Side-chain swaps in a minibinder against an Erysipelothrix restriction endonuclease

The target is a restriction endonuclease from Erysipelothrix.

Target sequence: MSFISSLFKTRTPKHILEVRNQKEFINYFLELLPLLGYDSIQVPESKYAHGVNVVAKKDGMRCAFKIVFNPREVGTEPISELAAALVFHKAKIGIVVTNGAFTEKAEQYSNIKRINLWDVYHLDKLETRLNL

Starting minibinder: MSPRQQDRILLDQAQRDKLQRKRAAGTATEAELADLAELEAELGPEPDTGLTPTERLSDFLEEMIPVYRQMTPEQLAAQ

The two are predicted to dock like this:
């Protein structure tokens, strides 16, 4: 593996606080999902994704995940986008995931749209329950 | 205390602040109120800083990012 190739190769962080960009976050999350009991895990091709990064199943229910790398606060836009995309992916559950926090408006909006939010605190607690 | 344990204190402080705001607004669920009670029992008084707990957490998270932003593919190819 060349020096340049190794610098661009995406690593898979083991802990949410080590995630440094969107691609690492997706790889982190793909390794987390099986540990949480998800199966049938797929990454939609970009032209069919409609902003959804991962689709998976748990307890027979299809879930669509939108993964947002943002060390600050995430607003309402990803929530609106995911809500619109659920029908396309035949998902019953939508979850927006971030390594940062959500604004108060995003939290209120997620309740209206019935979209679940996983922020950095939520992910760290999942890791703790999994002894990671 | 390990750095990761110190990071979790920042997480817990930010979560306490969020849940306190939700309690004040009347939008916290029963589960969230139980979580807040545990955080309030676990954590001491909020430090008197110029930053909110979320701002302190965000500043910490941004500090952990810059390693890869220092070197673009063009910069590496120029070496």
């Amino acid at each position: 593996m060349s020096f340049i190739s190794s610098l661009f190769k995406t690593r898979t962080p083991k802990h949410i606080l080590e995630v440094r960009n969107q691609k690492e976050f997706i790889n982190y999350f793909l390794e987390l999902l099986p540990l949480l009991g998800y199966d049938s895990i797929q990454v939609p091709e970009s032209k069919y994704a409609h902003g959804v990064n991962v689709v998976a199943k748990k307890d027979g229910m299809r879930c669509a995940f939108k993964i947002v790398f943002n060390p600050r606060e995430v607003g309402t836009e990803p929530i609106s986008e995911l809500a619109a995309a659920l029908v396309f992916h035949k998902a019953k559950i939508g979850i927006v995931v971030t390594n940062g926090a959500f604004t108060e408006k995003a939290e209120q909006y997620s309740n209206i749209k019935r979209i679940n939010l996983w922020d950095v605190y939520h992910l760290d607690k999942l890791e703790t329950r999994l002894n990671l | 205390m390990s750095p990761r344990q110190q990071d979790r204190i920042l997480l817990d402080q930010a979560q306490r602040d969020k849940l306190q705001r939700k309690r004040a607004a009347g939008t916290a669920t029963e589960a969230e109120l139980a979580d807040l009670a545990e955080l309030e029992a676990e954590l001491g008084p909020e430090p008197d800083t110029g930053l909110t707990p979320t701002e302190r957490l965000s500043d910490f998270l941004e500090e952990m990012i810059p390693v890869y932003r220092q070197m673009t593919p063009e910069q590496l190819a120029a070496q």

All structures here are generated by a model, and every effect on binding is predicted from them rather than measured.

1. L11M/E62D/I65L/L76F is predicted to bind more weakly than the starting design, which remains the incumbent. In helix 1, M11 keeps leucine's contacts with target V120 and D124 and adds L17 and Y121. Helix 3 loses ground: the shorter D62 retains its salt bridge to target R72 but leaves P71, and L65 misses target F69. Binder position 76 has no lasting contact either way. The helix 3 losses may outweigh methionine's reach, though the swaps cannot be separated.

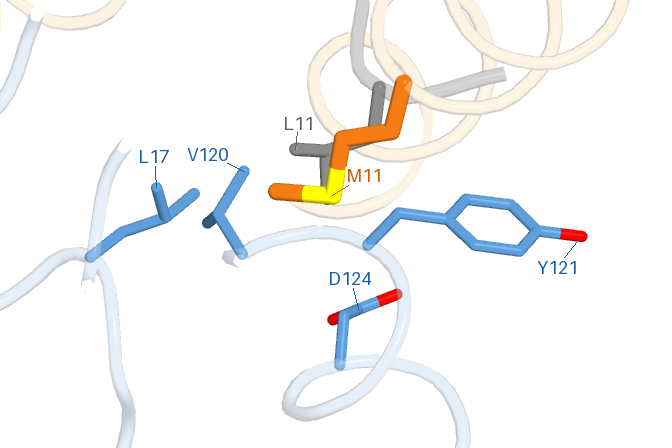
L11M beside target L17, V120, Y121 and D124, with the old side chain in gray, the new one in orange and target residues in blue. Throughout, dashed lines are the polar contacts of just the one model drawn; the description keeps to bonds found in a majority of the models.

2. D7F/K22R/S58A has a large positive predicted effect and becomes the incumbent. Binder D7 in helix 1 held a charge against the nonpolar target L17, whereas F7 lays a ring across target I16, L17 and V120. R22 preserves the salt bridge to target E107, and A58 gives up a hydrogen bond to the backbone of target P71. The binder shifts, losing polar links to target K125, T128 and L132. Covering the hydrophobic patch is the likeliest source of the gain, although F7 is not tested alone.

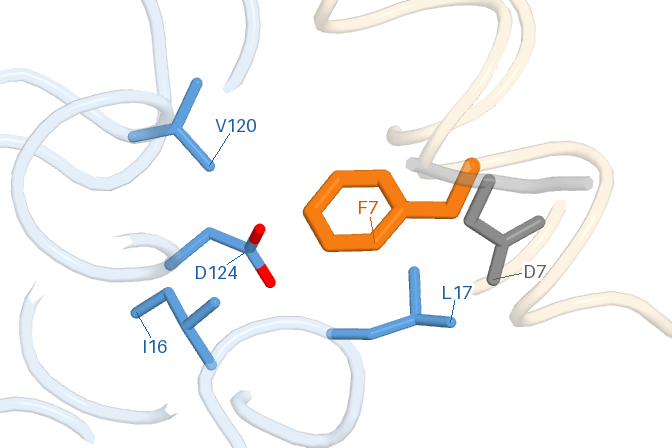
D7F with target I16, L17, V120 and D124.

3. Q13E/D59N/M64Q leaves predicted binding about the same, so the incumbent stays. In helix 3, N59 trades the salt bridge with target R72 for a hydrogen bond, and Q64 rests against target L17 as methionine did. Binder position 13 stays off the interface. An amide oxygen can still accept a hydrogen bond from arginine, which may explain why the lost charge is tolerated.

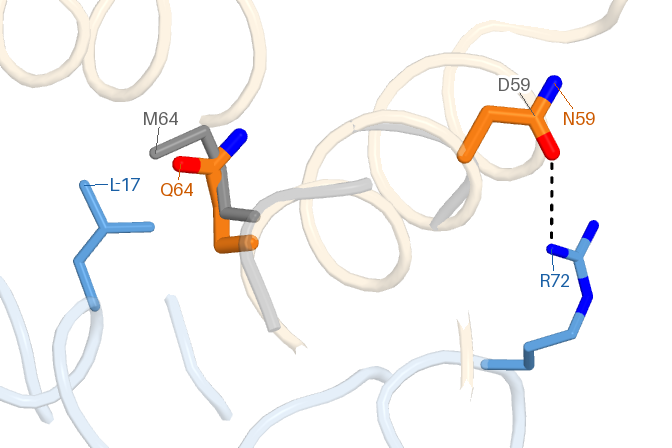
M64Q and D59N near target L17 and R72.

4. With R4N/L11M/T54L/A58D, the candidate is predicted to bind far more weakly and is dropped. It cannot be placed reliably on the target, so its contacts are unknown. In the incumbent, R4 hydrogen-bonds to target H15, L11 lies against target V120, Y121 and D124, and binder T54 and A58 meet target E73 and R72, respectively. Both binding helices change at once, and no single swap can be blamed.

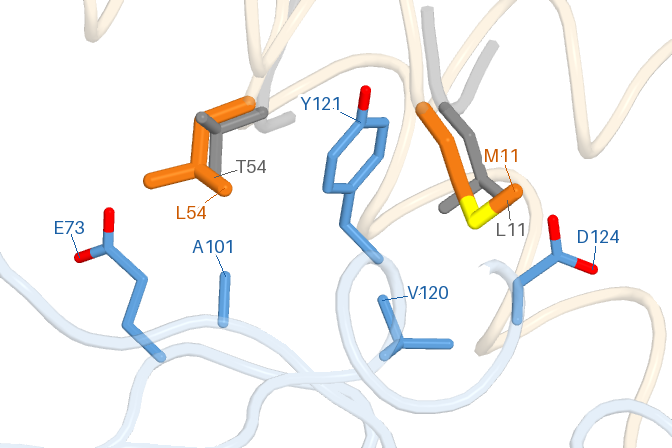
L11M and T54L with target E73, A101, V120, Y121 and D124.

5. The predicted effect of L11A/D12K/D59N is roughly neutral, and the swaps are not kept. A11 loses leucine's contacts with target V120 and D124 and only grazes Y121. Binder K12 is as marginal as the aspartate it replaces, and N59 again hydrogen-bonds to target R72. Binder F7 now reaches target D124, perhaps compensating for the smaller alanine. Leucine's bulk looks less important than its contacts would suggest.

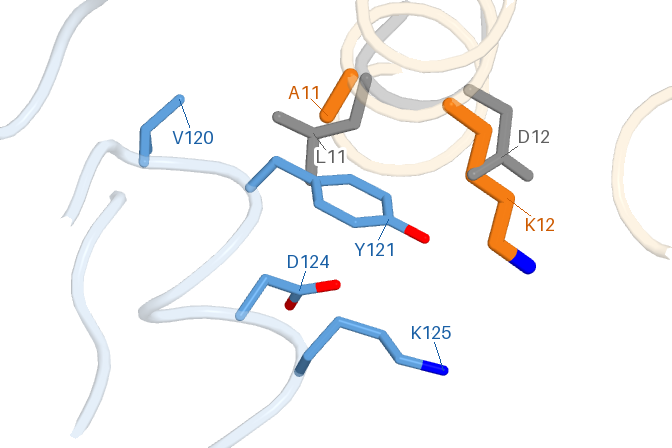
L11A and D12K beside target V120, Y121, D124 and K125.

6. E30A/A58F/D59N/V67I is predicted to bind about as tightly as the incumbent, which stands. In helix 3, F58 extends beyond target R72 to E73 and A101, while binder T54 loses its own contact with target E73. The ring may therefore mostly take over surface that was already covered. N59 hydrogen-bonds to target R72 in place of the salt bridge, and binder positions 30 and 67 make no lasting contact.

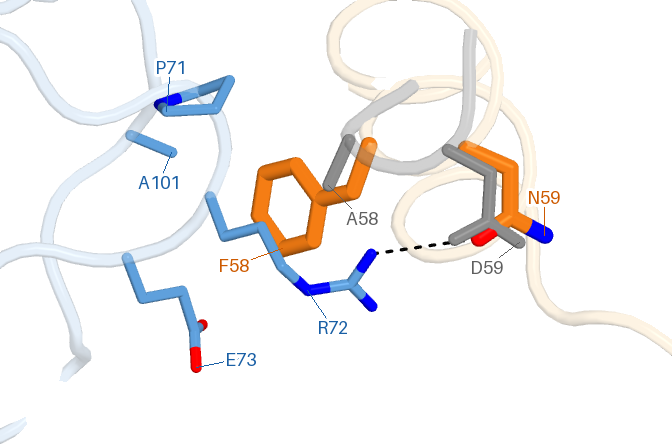
A58F and D59N with target P71, R72, E73 and A101.

7. For R4V/F7I/I65Y/L76G the predicted effect is strongly negative, and the incumbent is retained. The binder docks in a different arrangement. V4 loses arginine's hydrogen bond to target H15, I7 reaches only L17 of the target's hydrophobic patch, and Y65 sits by target L17 instead of F69 and P71. Binder position 76 remains unengaged. Disturbing anchors on both helices plausibly undoes the original fit.

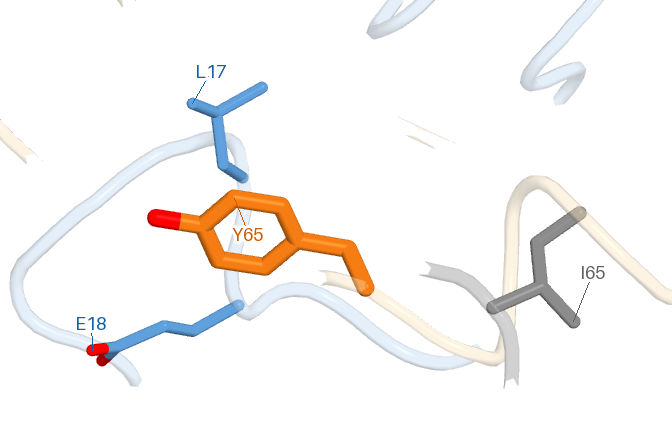
I65Y near target L17 and E18, with the old binder superimposed on the new pose.

8. F7V/L57G/F60M is predicted to bind much more weakly and is discarded. V7 keeps target L17 but falls short of I16 and V120. In helix 3, G57 loses a glancing contact with target V120, and M60 loses phenylalanine's contact with target L17. All three swaps remove nonpolar bulk from the same patch, a likely cause of the drop. Glycine may also destabilize the helix.

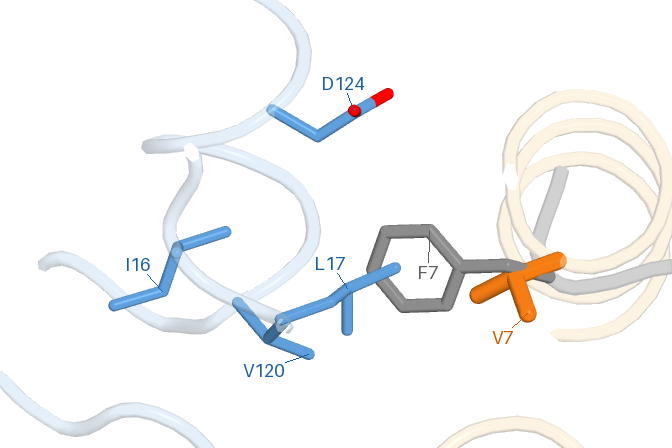
F7V beside target I16, L17, V120 and D124.

9. Q13E/A58H/D59N/L76R makes little predicted difference, leaving the incumbent in place. H58 hydrogen-bonds to the backbone of target R72 and reaches E73, while R76 in helix 4 forms a salt bridge with target E18. However, N59 scarcely meets target R72, and binder T54, M64 and I65 lose target E73, L17 and F69, respectively. Binder E13 has no partner. The gains and losses appear to cancel.

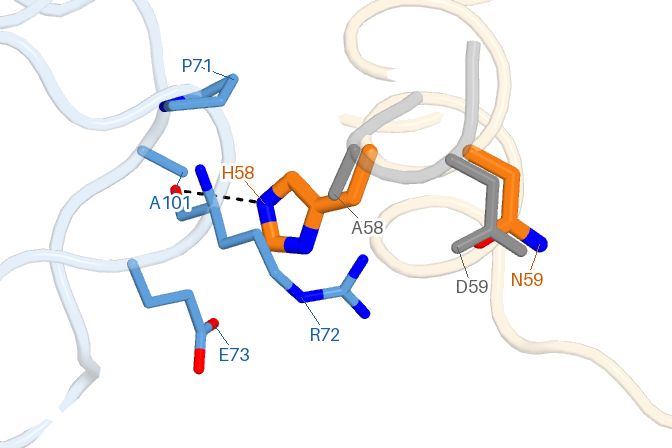
A58H and D59N with target P71, R72, E73 and A101.

10. E30S/E63Q/M64Q/P66E is predicted to bind more tightly, and all four swaps pass into the new incumbent. The contacts do little to explain this. Binder positions 30, 63 and 66 stay off the target, Q64 has less contact with target L17 than methionine had, and F7 picks up target D124. Proline disrupts helical hydrogen bonding, so removing it from helix 3 may steady that binding face, but no candidate isolates this swap.

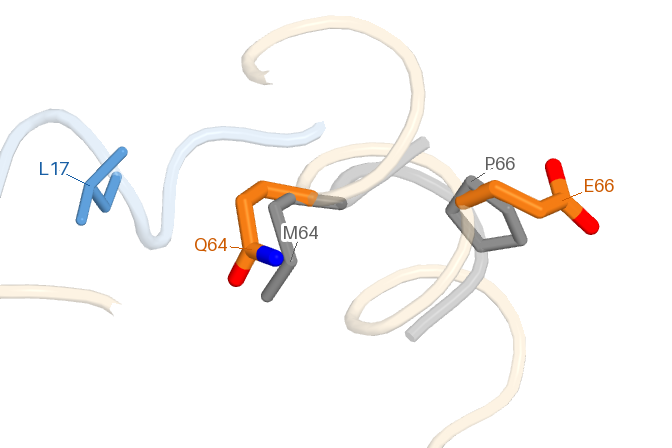
M64Q and P66E shown with target L17.

11. Predicted binding is essentially unchanged by Q15R/T52S/A58S/D59N, which is not adopted. R15 leans on target Y121 as glutamine did, and the binder's loop position 52 makes no lasting contact. S58 restores the hydrogen bond to the backbone of target P71, while N59 exchanges its salt bridge to target R72 for a hydrogen bond. Serine returns at no evident cost, suggesting that S58A did not drive the gain in candidate 2.

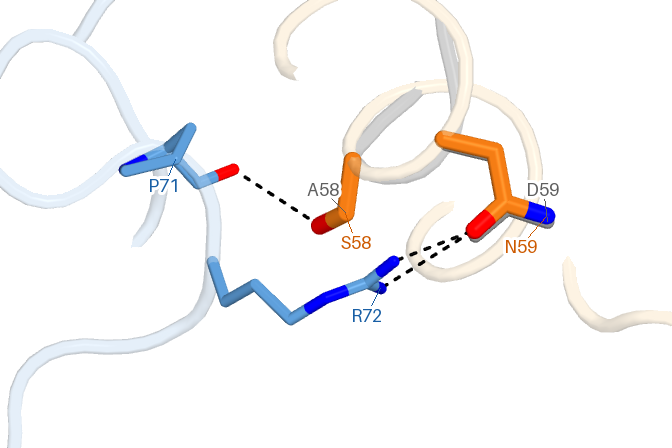
A58S and D59N beside target P71 and R72.

12. D59Y/F60L/I65M/Q79A carries a large negative predicted effect, so the incumbent holds. Y59 loses target R72 altogether, while binder L60 and A79 give up faint contacts with target L17 and E18, respectively. M65 still meets target R20, F69 and P71, but binder R69 loses its hydrogen bond to the backbone of target R20. Since asparagine is tolerated at binder position 59, tyrosine's bulk is a likelier problem than the missing charge, though the other swaps may contribute.

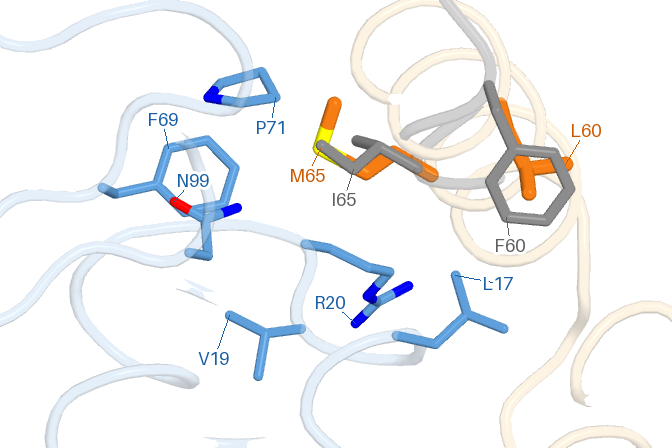
I65M and F60L with target L17, V19, R20, F69, P71 and N99.

13. The F7M/L11K/Q79R candidate is predicted to bind more weakly and is set aside. M7 leaves target I16, L17 and V120, lying instead against Y121 and D124. K11 forms a salt bridge with target D119 but loses V120 and D124, and the terminal R79 only skims target K14 and E18. Binder R4 moves from target H15 to salt bridges with target D124 and E127. The new charge pairs apparently cannot make up for the lost hydrophobic contact.

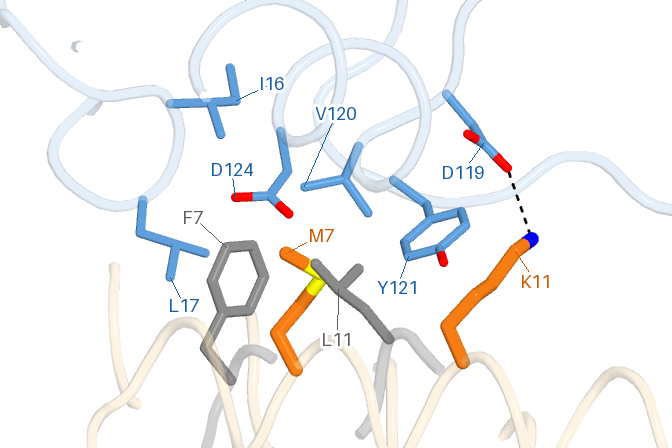
F7M and L11K with target I16, L17, D119, V120, Y121 and D124.

14. F7Y/L11R/L61S is predicted to bind far more weakly than the incumbent, which stays. Y7 keeps target L17 and V120 but loses I16 and D124. R11 gains a salt bridge to target D124 while leaving V120, and S61 in helix 3 hardly reaches target P71, where leucine sat. Each swap puts a polar group at a largely nonpolar contact, and the cost of stripping water from such groups may contribute to the loss.

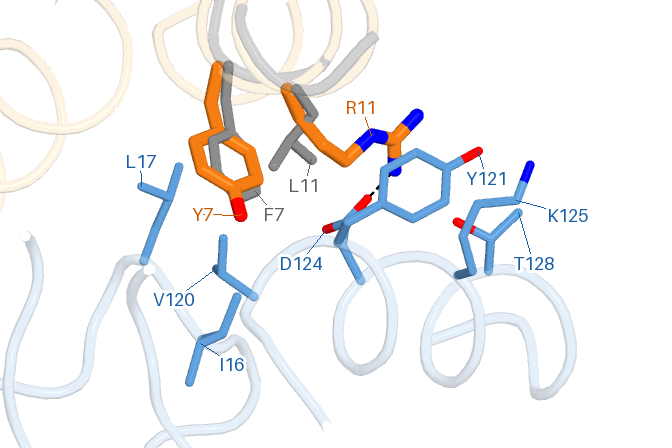
F7Y and L11R with target I16, L17, V120, Y121, D124, K125 and T128.

15. The predicted effect of F7L/Q15L/K18L/E62A is large and negative, and none of it carries forward. L7 retains only target L17, while L15 still lies against target Y121. L18 forfeits lysine's salt bridges to target E107 and D119, and A62 loses the bridge to target R72 along with most of its contact with P71. Reduced hydrophobic coverage and the loss of charge pairs on both helices are each plausible causes.

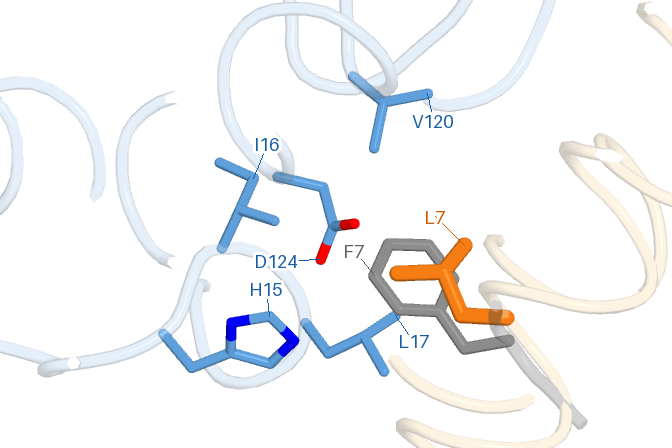
F7L beside target H15, I16, L17, V120 and D124.

16. With P3F/K18R/R21M/L76V, the design is predicted to bind more weakly, and the incumbent continues. R18 preserves the salt bridges to target E107 and D119, but M21, a turn along helix 1, loses arginine's pairing with target E104. The shorter V76 no longer reaches target R11, and F3 loses proline's faint contact with target L17. The losses at binder positions 21 and 76 are the more obvious suspects.

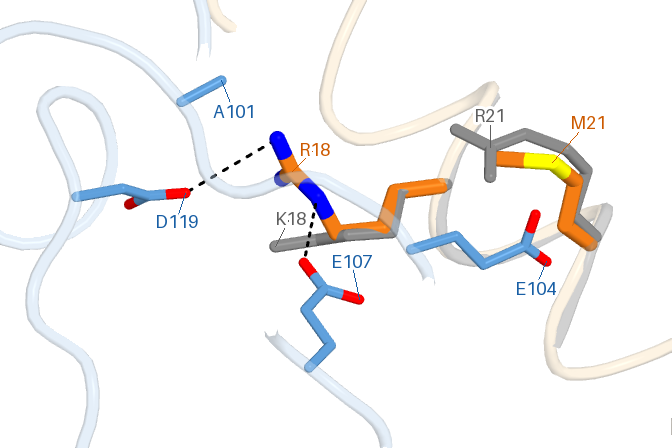
K18R and R21M near target A101, E104, E107 and D119.

17. Q15K/D48N/T52S/L76R has a negative predicted effect and is not kept. K15 maintains contact with target Y121, and the binder's loop positions 48 and 52 remain off the interface. In this incumbent L76 rests against target R11, whereas R76 finds no stable partner. That loss may matter. The same swap appeared in the neutral candidate 9, but there leucine had no contact to lose and arginine paired with target E18.

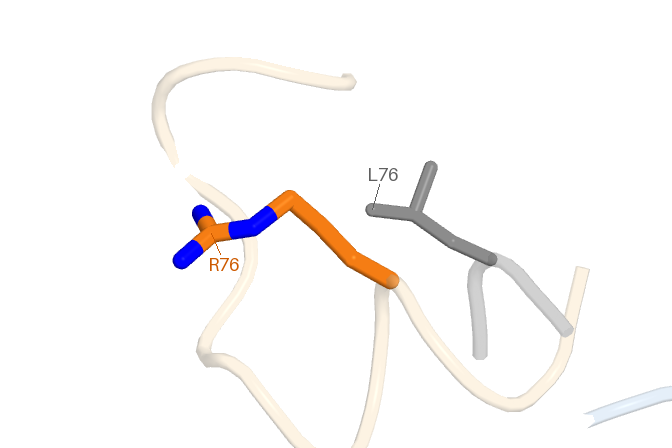
L76R with the old binder superimposed on the new pose and no target residue near enough to draw.

18. K18Y/Y68D/R69W is predicted to bind much more weakly, leaving the incumbent unchanged. Y18 touches target E107 but cannot form lysine's salt bridges with E107 and D119, and binder R22 loses its bridge too. In helix 3, D68 gains a salt bridge to target R20 but gives up tyrosine's contacts with target L17 and E18. W69 loses the hydrogen bond to the backbone of target R20. The added charge pair seems a poor exchange for losses on both helices.

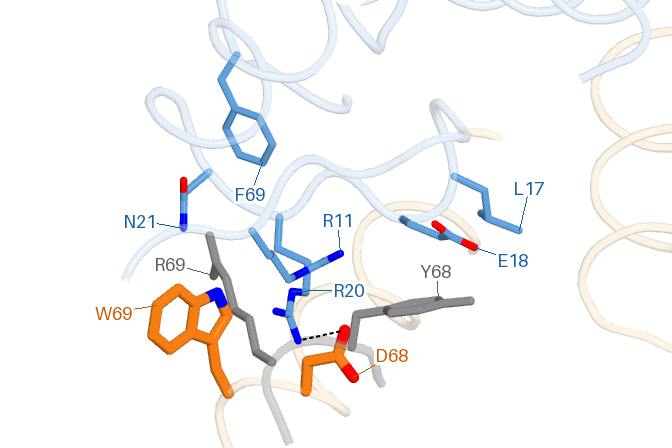
Y68D and R69W with target R11, L17, E18, R20, N21 and F69.

The best design overall is candidate 10, which combines D7F/K22R/S58A with E30S/E63Q/M64Q/P66E. It is predicted to bind far more tightly than the start, and its interface is modelled with confidence.

Final sequence: MSPRQQFRILLDQAQRDKLQRRRAAGTATSAELADLAELEAELGPEPDTGLTPTERLADFLEQQIEVYRQMTPEQLAAQ

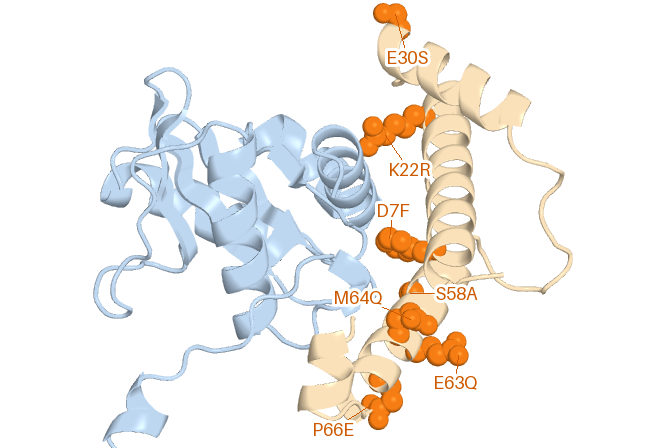
The final complex, with the target in pale blue, the binder in pale orange and side chains that differ from the start as orange spheres.

Against this target, the predictions favor a large nonpolar ring at binder position 7, covering target I16, L17 and V120. Every candidate replacing F7, whether with isoleucine, valine, leucine, methionine or tyrosine, is predicted to bind more weakly, though each carries other swaps too. Along the rest of helix 1, the favored design offers positive charges to the target's acids: R8 to D124, K18 to E107 and D119, R21 to E104, and R22 to E107. Binder L11 and Q15 cover target Y121, although alanine at position 11 is tolerated in one combination.

On helix 3, the predictions favor aliphatic L61 and I65 against target P71, glutamate at 62 paired with target R72, and Y68 and R69 around target R20. Binder position 58 accommodates alanine, serine, histidine or phenylalanine, and 59 accepts aspartate or asparagine. In helix 4, L76 adds contact with target R11. The changes to avoid appear to be shrinking the nonpolar anchors or making them polar, removing the charges that face the target's acidic patch, and possibly leaving a proline within helix 3. New salt bridges elsewhere do not rescue predicted binding in the candidates that give up F7.